Reading a binding site on a RelE/ParE family toxin, one change at a time

How does a small protein hold on to a surface that is greasy in some places and positively charged in others? That is the problem here. The target is a type II toxin-antitoxin system RelE/ParE family toxin from Sporolactobacillus, and the site combines a short strand, whose backbone can form hydrogen bonds, with helices that carry oily side chains among lysines, an arginine and a histidine. A binder has to bury its greasy groups without stranding a charge or placing like charges together.

The binder is a nanobody, a single antibody domain that reaches its target mainly through three loops, CDR1, CDR2 and CDR3. The structures and the rankings below all come from computation; nobody has measured binding, so every outcome is a prediction. Residues are numbered sequentially along each chain, not by an antibody scheme.

Target sequence: MIISISPMAQVDLKEIKKYIESELENSEAAINTITKITKSIHRLSEFPDSGALLSSKASIQIDCRFLIVGSYFVFYRHERDHIYVLRVLYGRRDYMKILFGDSHNNS

Starting nanobody: QVQLAESGGGLVQPGGSLRLSCSASGGSFNFPFVGWYRQAPGKQRELVASIFSLVVETTNYADSVKGRFTISRDNVEKRVYLEMNNLKPEDTAVYYCNAQEGVRQYWGQGTQVTVSS

Backbone model:
């Protein structure tokens, strides 16, 4: 499986490291967290369907899966021979709004 | 425009070692992701080793190569390496260097590794 990391997921990873390092003042925890996340992303190349399906309303059925890595969710799609990593988000955020937004309300 | 070229493949006996090299030219060598993939005949291309170089450098390996393969990069020489030790017949494949920047992926032409007695 070919792994593609979206630009948004790359920004998400940078923001996670920055948050843990500066706001929580813990550089070692930041490195460990990013390491666990990237390890989980790498494993998708062998186990593309290991993430749970993200159920949604029928009108927005998106073949989206997620992995749980500590307090973070890794959202991805599996299409044929590709894994598309979409976002890496803190699990207590409203990730449904972040992923799907309010675009359903506007056409 | 980035160009990648692999070298170091060949025929080796089981238990042997090889060192693959990937050179990058035509752009900066500041990729957030570099990796080695392999493709055996009739199989899909699989990721065997990767380096994420965003704000920290992290390395990851497929379970099948853990402890035997080592990925590294040299930013001065603009190279990515794959050291392969204790090679097995199932490691026989074409090995591809990959780099990603934004939405773009760059690939080399591949180098053949054959492990046979």
């Amino acid at each position: 499986m070919i792994i593609s990391i979206s630009p948004m997921a790359q920004v998400d990873l940078k923001e996670i490291k920055k948050y843990i390092e500066s706001e929580l003042e813990n550089s070692e925890a930041a490195i460990n967290t990013i390491t666990k996340i990237t390890k989980s992303i790498h494993r998708l190349s062998e186990f593309p369907d290991s993430g749970a399906l993200l159920s949604s309303k029928a009108s927005i059925q998106i073949d989206c899966r997620f992995l749980i890595v500590g307090s973070y969710f890794v959202f991805y799609r599996h299409e044929r021979d590709h894994i598309y990593v979409l976002r890496v988000l803190y699990g207590r955020r409203d990730y449904m709004k972040i992923l799907f937004g309010d675009s359903h309300n506007n056409s | 425009q980035v160009q990648l070229a692999e070298s170091g493949g060949g025929l080796v006996q089981p238990g042997g070692s090889l060192r693959l090299s990937c050179s990058a030219s035509g752009g900066s060598f500041n990729f957030p992701f570099v990796g080695w993939y392999r493709q055996a005949p009739g199989k899909q291309r699989e990721l065997v080793a990767s380096i994420f170089s965003l704000v920290v450098e992290t390395t990851n390996y497929a379970d099948s190569v853990k402890g035997r393969f080592t990925i590294s990069r040299d930013n001065v020489e603009k190279r990515v390496y794959l050291e392969m030790n204790n090679l097995k017949p199932e490691d026989t494949a074409v090995y591809y260097c990959n780099a990603q920047e934004g939405v773009r992926q760059y690939w080399g032409q591949g180098t053949q590794v054959t492990v046979s007695s």

In the starting model, CDR2 lies over the target's helices, with F52 on I5 and T38, L54 on Q10, L13 and K14, and V55 on K14 and K17. CDR3 reaches the strand, where the side chains of Q100 and Q105 hydrogen-bond to its backbone. This design is the first current lead, and each round changes whichever design leads at that point.

The first round concerns the middle of CDR2. What does F to I at position 52 do? Predicted affinity is about the same, so the starting design remains the current lead. F52 packs on the target's I5 and T38, while I52 keeps only T38. Elsewhere, the backbone of the binder's T59 gains a hydrogen bond to K39. Isoleucine is smaller but still greasy, which may be why the change costs so little.

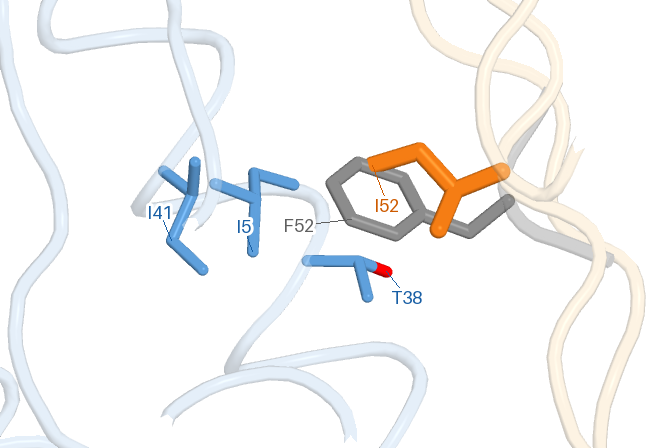
F to I at position 52, with the old side chain in gray, the new one in orange and the target's I5, T38 and I41 in blue. These views use one predicted model apiece and draw its polar contacts as dashes; the text goes by what most predictions agree on, which may be fewer bonds.

Next, in CDR3, can an aromatic ring replace an amide, with Q to F at position 100? The change ranks far lower in silico, and the lead stays put. Q100's side chain hydrogen-bonds to the backbone of I3 and I5 on the target strand. With F100 the model finds no placement it trusts. Phenylalanine's side chain cannot form those hydrogen bonds, a likely reason for the drop.

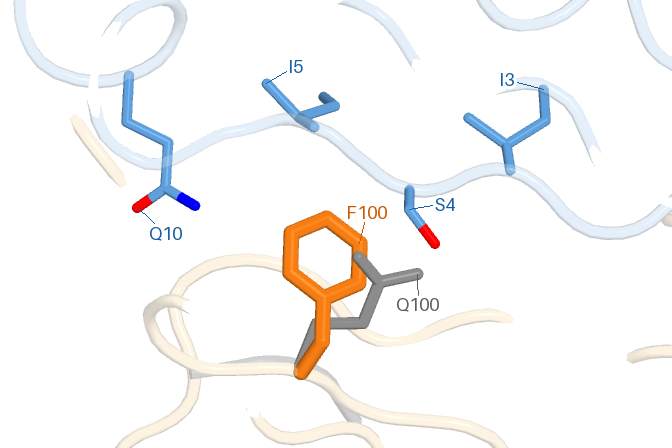
Q to F at position 100, shown with the target's I3, S4, I5 and Q10.

What if CDR2 gains a positive charge, through V to R at position 55? This is predicted to impair binding severely, and the starting design still leads. V55 packs against K14 and K17, two target lysines. No dependable pose emerges for R55, and repulsion between like charges is a plausible cause.

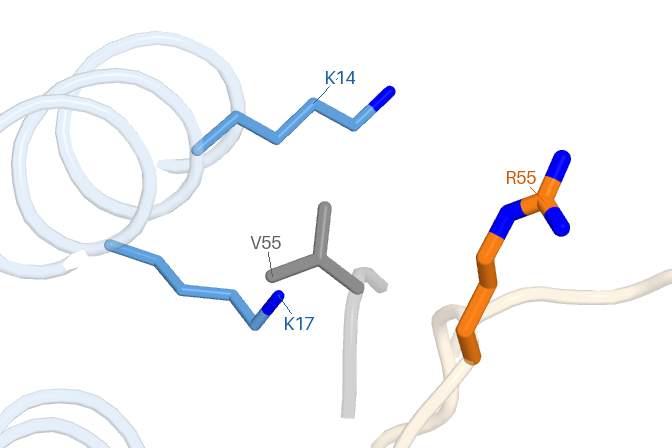
V to R at position 55, the variant laid onto the earlier design's pose, with the target's K14 and K17.

Would a longer, charged side chain serve at the start of CDR2, with S to K at position 50? The modelled interface deteriorates badly, and the lead is unchanged. S50 is small and hydrogen-bonds to the target's H42. K50 leaves the model without a convincing arrangement, perhaps because a bulky charged group is hard to fit where a small polar one sat.

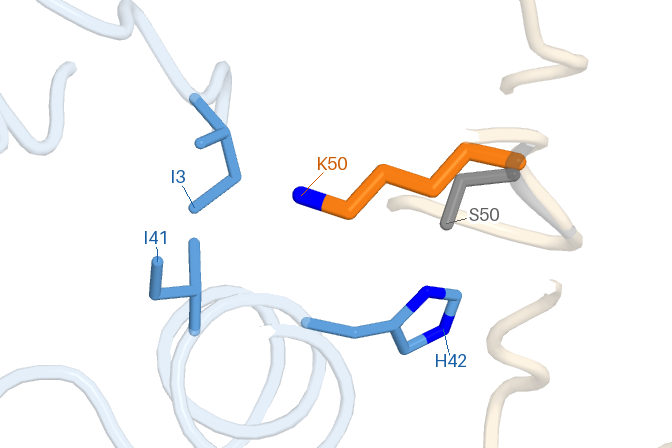
S to K at position 50, the variant laid onto the earlier design's pose, with the target's I3, I41 and H42.

Position 52 returns with a different chemistry: how does F to R fare? It underperforms the current lead by a wide margin in silico and is not kept. F52 rests on I5 and T38, whereas R52 has no reliably modelled position. The likely trouble is a charge put where a greasy ring had been packing against an oily neighbor.

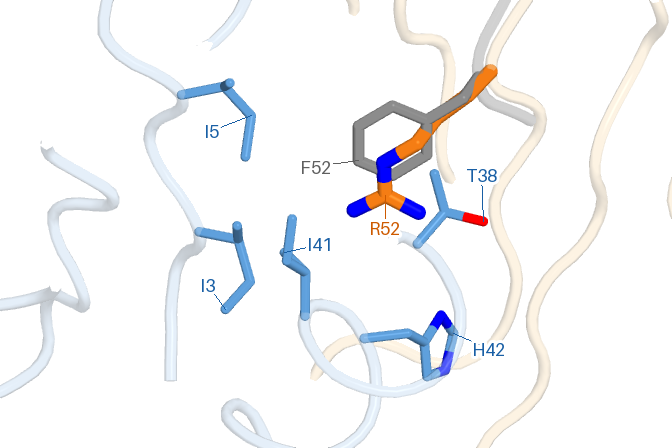
F to R at position 52, the variant laid onto the earlier design's pose, with the target's I3, I5, T38, I41 and H42.

In CDR3, does a glycine leave room for something greasy, with G to I at position 102? Predicted affinity barely moves, so the starting design keeps its place. G102 makes only slight contact with I5, P7 and Q10. I102 does pack on P7, but the neighboring V103 gives up its own packing there. One contact seems to have been traded for another.

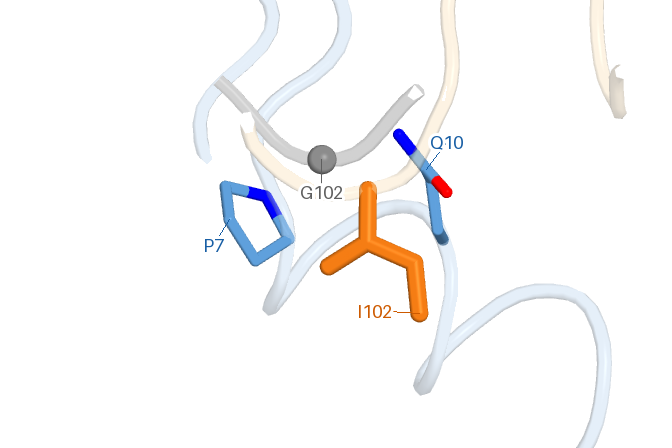
G to I at position 102, shown with the target's P7 and Q10.

Can a small polar residue stand in at position 52, with F to T? The variant ranks far lower, and the lead remains as it was. The ring of F52 covers I5 and T38, but T52 comes without a trustworthy pose. Threonine offers much less greasy surface than phenylalanine, or than the isoleucine tried earlier, which probably matters here.

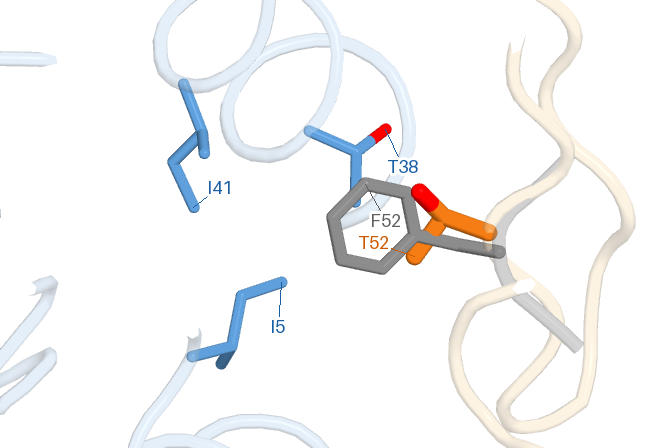
F to T at position 52, shown with the target's I5, T38 and I41.

Back in CDR3, what follows from G to R at position 102? This one outperforms the starting design in silico and becomes the current lead. The contacts do not explain why: R102 only grazes P7 and Q10, much as the glycine did, and V103 loses its packing on P7.

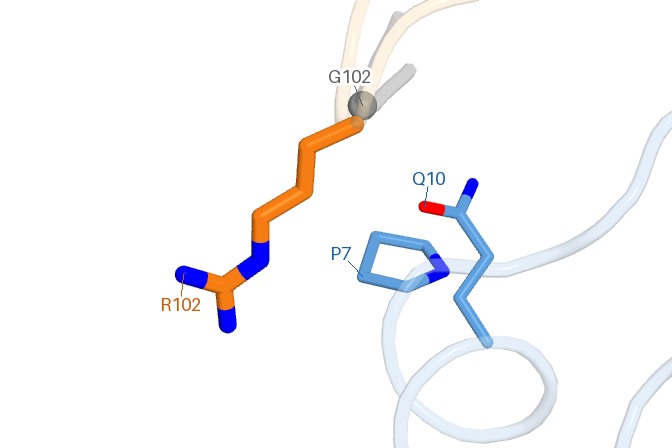
G to R at position 102, shown with the target's P7 and Q10.

Now three CDR2 changes arrive together: S to I at position 50, F to Y at position 52 and V to Y at position 56. Do they help the new lead? They are predicted to impair binding greatly, so the design with R102 stays in front. Before the changes, S50 hydrogen-bonds to H42, F52 packs on I5 and T38, and V56 packs on K17 and I31. Afterward none of the three is placed with confidence. Isoleucine's side chain cannot replace serine's hydrogen bond, but the round cannot say which change does the damage.

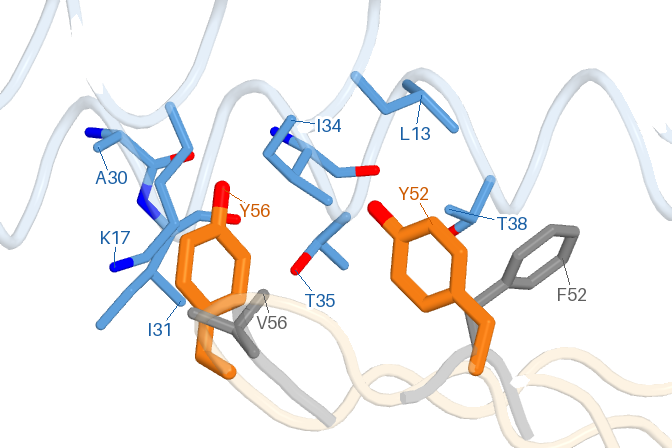
F to Y at position 52 and V to Y at position 56, the variant laid onto the earlier design's pose, with the target's L13, K17, A30, I31, I34, T35 and T38.

What if all three loops change at once, with P to H at position 32, F to L at position 52 and R to Y at position 102? Predicted affinity is lower, though not drastically, and the lead holds. The whole binder shifts. Y102 gains packing on S4, I5, S6 and P7 plus a backbone hydrogen bond to S4, and L52 covers T38, I41 and H42. H32, however, hardly meets I5 and Q10, where P32 had packed on Q10. The framework also lets go of the strand: Y37 loses I2 and its hydrogen bond to the backbone of I3, and R45 loses its backbone pairing with M1. Those losses may outweigh the gains, but the three changes cannot be judged separately.

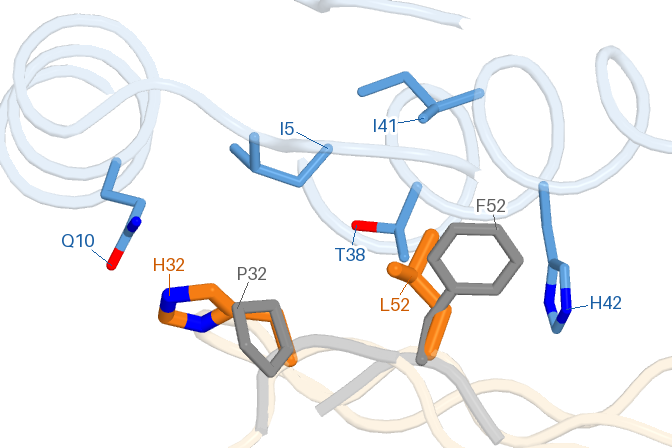
F to L at position 52 and P to H at position 32, the old binder laid onto the new pose, with the target's I5, Q10, T38, I41 and H42.

With R102 in place, is F to T at position 52 tolerated any better than before? No: it again ranks far lower, and the lead is kept. This time the model does show a contact, with T52 touching T38 but no longer I5. V55 gains packing on I34 and the backbone of T59 bonds to K39, while T58 drops its hydrogen bond to T38. The missing greasy cover on I5 is a reasonable suspect.

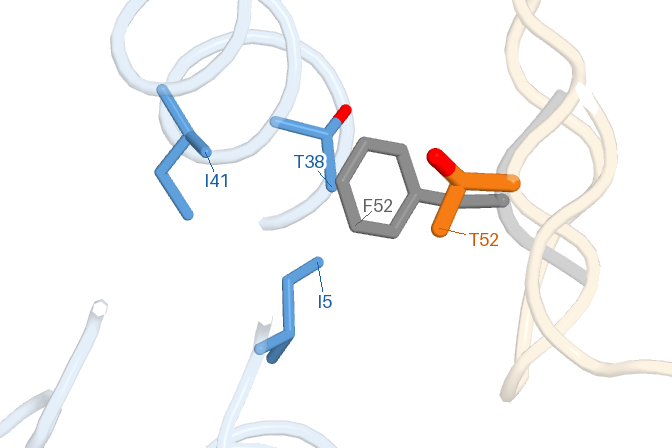
F to T at position 52 in the design carrying R102, shown with the target's I5, T38 and I41.

Farther along CDR2, how does L to R at position 54 perform? The modelled interface deteriorates sharply, and the lead stands. L54 nestles against Q10, L13 and K14, but R54 cannot be placed reliably. Arginine sets a positive charge beside a lysine and an oily leucine, which fits the poor ranking.

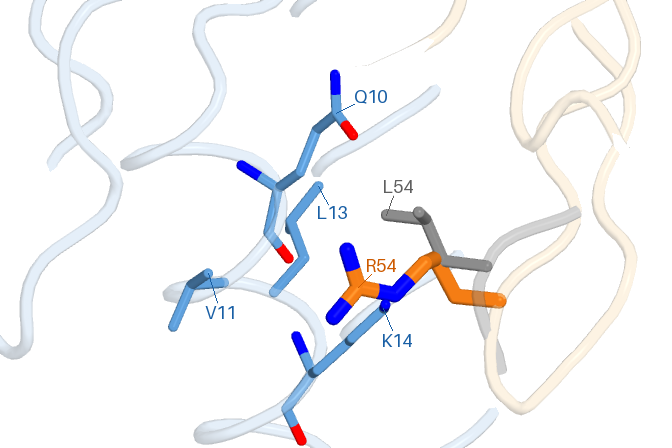
L to R at position 54, the variant laid onto the earlier design's pose, with the target's Q10, V11, L13 and K14.

Another set of three: L to I at position 54, T to D at position 58 and Q to E at position 100. Is this gentler mixture accepted? It underperforms heavily in silico and is dropped. L54 had packed on Q10, L13 and K14; T58 had packed on T35 and hydrogen-bonded to T38; Q100 had bonded to the backbone of I3 and I5. None of the replacements has a confident position. Two new negative charges may be hard to accommodate, yet blame cannot be divided among the three.

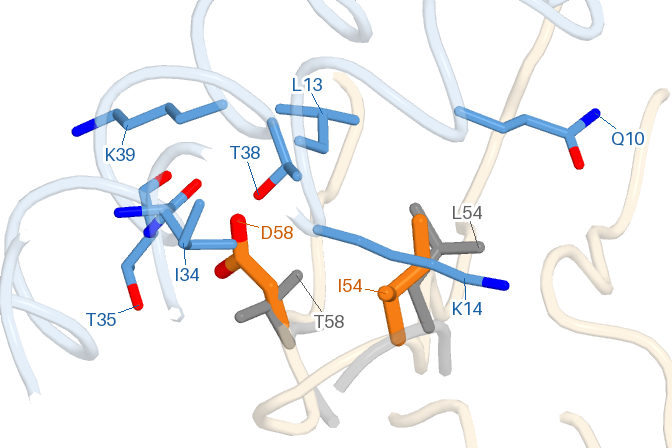
L to I at position 54 and T to D at position 58, the variant laid onto the earlier design's pose, with the target's Q10, L13, K14, I34, T35, T38 and K39.

What about P to H at position 32, T to N at position 58 and Q to F at position 100, made together? They rank far lower than the current lead, which survives. P32's packing on Q10, T58's contacts with T35 and T38, and Q100's bonds to the strand backbone all give way to an unsettled model. Q to F at position 100 had already done badly alone in the starting design, so it may suffice to explain this result; the other two remain unjudged.

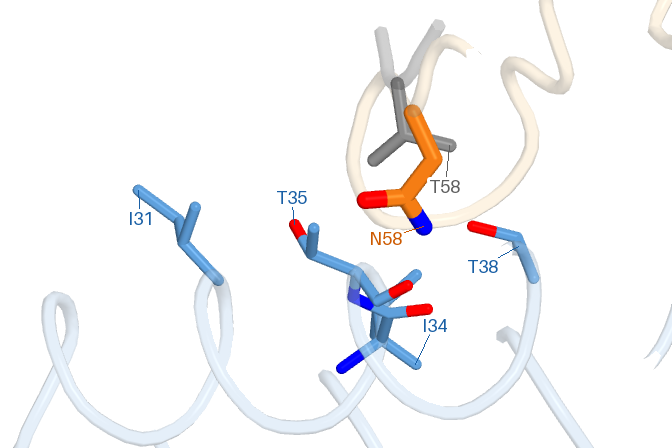
T to N at position 58, the variant laid onto the earlier design's pose, with the target's I31, I34, T35 and T38.

In CDR1, can proline give way to an aromatic residue, with P to F at position 32? Predicted affinity is higher, and this design becomes the current lead. P32 packs on Q10 alone, while F32 covers both I5 and Q10. Q44 now packs on M1, and the backbone of R102 hydrogen-bonds to Q10. The larger greasy surface over I5 is a likely contributor.

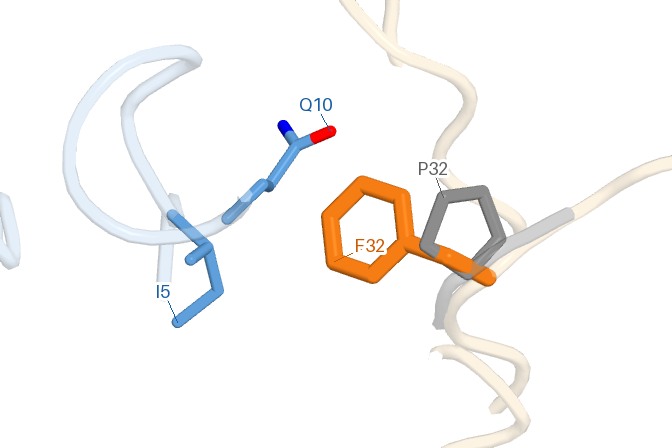
P to F at position 32, shown with the target's I5 and Q10.

Three more changes come as a set: N to D at position 30 in CDR1, with V to E at position 56 and T to Y at position 58 in CDR2. What do they do? The set is predicted to improve binding by a large margin and takes over as the current lead. V56 had packed on K17, I31 and I34; E56 instead forms a salt bridge with K17, though it sits near the like-charged E21. T58 had packed on T35 and hydrogen-bonded to T38; Y58 spreads over I31, I34, T35 and T38. Position 30 has no steady target contact before or after. F32 also reaches L13 and K14, while V55 lets go of both K14 and K17. Opposite charge at 56 and a broad ring at 58 both look sensible, but their shares cannot be separated.

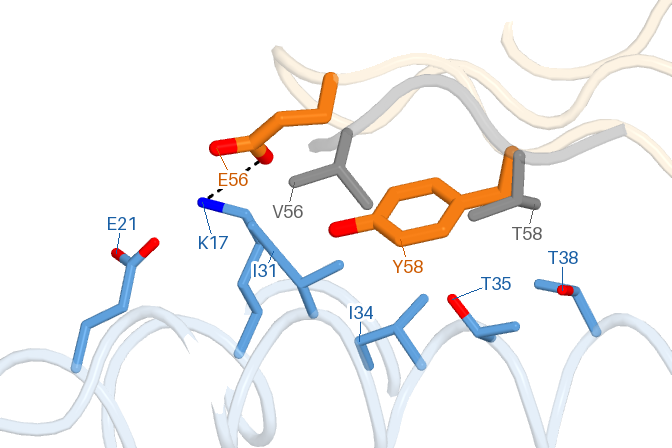
T to Y at position 58 and V to E at position 56, shown with the target's K17, E21, I31, I34, T35 and T38.

Does the improved surface tolerate F to I at position 32, L to W at position 54 and Y to D at position 58? The combination ranks far lower, and the lead is untouched. F32 had spanned I5, Q10, L13 and K14; L54 had packed on L13, K14 and I34; Y58 had covered I31, I34, T35 and T38. The replacements yield no settled pose. Swapping tyrosine for a small charged aspartate beside two isoleucines looks costly, but the other two changes could share the blame.

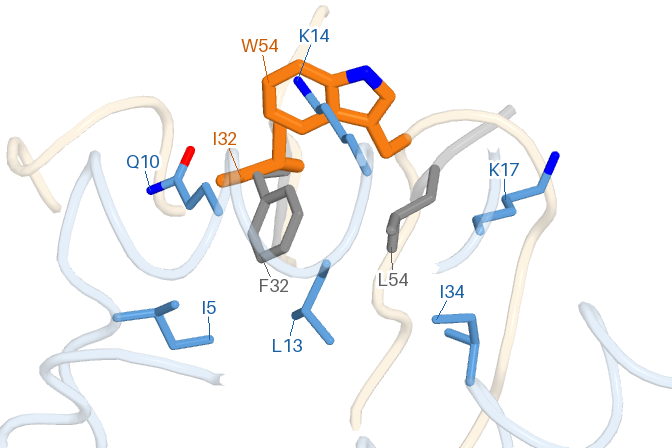
L to W at position 54 and F to I at position 32, the variant laid onto the earlier design's pose, with the target's I5, Q10, L13, K14, K17 and I34.

Finally for CDR1, what does F to K at position 33 do? It is predicted to impair binding severely, and the lead does not change. F33 packs on I5; K33 has no believable placement. Exchanging a greasy ring for a charge next to an isoleucine probably explains it.

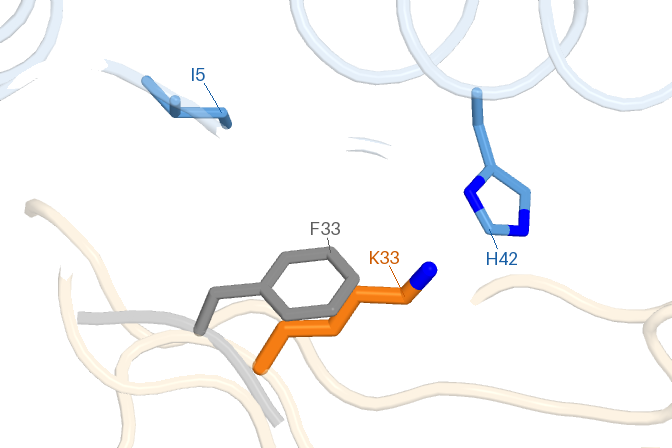
F to K at position 33, shown with the target's I5 and H42.

The best design overall is therefore the one carrying D30, F32, E56, Y58 and R102, and it ranks far above the starting nanobody in silico.

Best design: QVQLAESGGGLVQPGGSLRLSCSASGGSFDFFFVGWYRQAPGKQRELVASIFSLVEEYTNYADSVKGRFTISRDNVEKRVYLEMNNLKPEDTAVYYCNAQERVRQYWGQGTQVTVSS

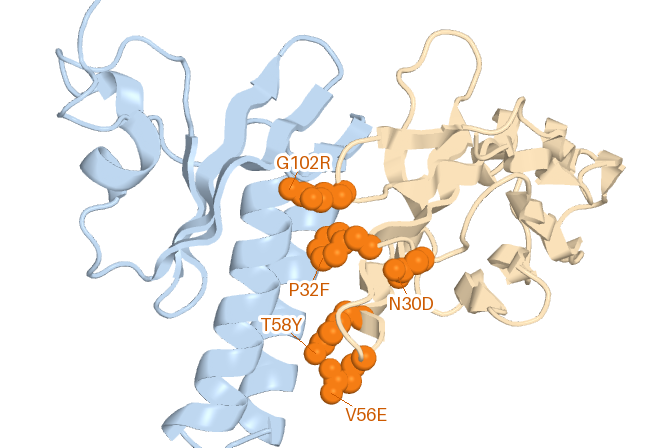
The whole final complex, with the target in pale blue, the binder in pale orange and the side chains that differ from the start as orange spheres.

What, then, does this target want from a binder? Around I5, the predictions favor greasy side chains. Phenylalanine at 32 helps on its own, and lysine at 33 fails on its own. At 52, isoleucine roughly matches phenylalanine in the starting design, while threonine and arginine fall far behind. Over L13 and K14, leucine at 54 is the safe choice: arginine fails alone, and isoleucine and tryptophan appear only in losing sets.

Along the helix with I31 and I34, tyrosine at 58 and glutamate at 56 look promising, the latter facing K17, but they arrived together with D30, so their credit is shared. Aspartate at 58 appears only in losing combinations.

At the strand, the predictions favor keeping glutamine at 100, whose side chain bonds to the backbone; phenylalanine there fails alone. Y37, R45 and Q105 also hold the strand in the final model, though none was varied. At 50, small polar serine is preferred to lysine.

The thing to avoid is positive charge in the middle of the site: arginine at 52, 54 or 55 and lysine at 33 or 50 all rank far lower. Arginine at 102 is the exception. It helps on its own, for reasons the contacts leave open, so the predictions warn against charge by location, not everywhere.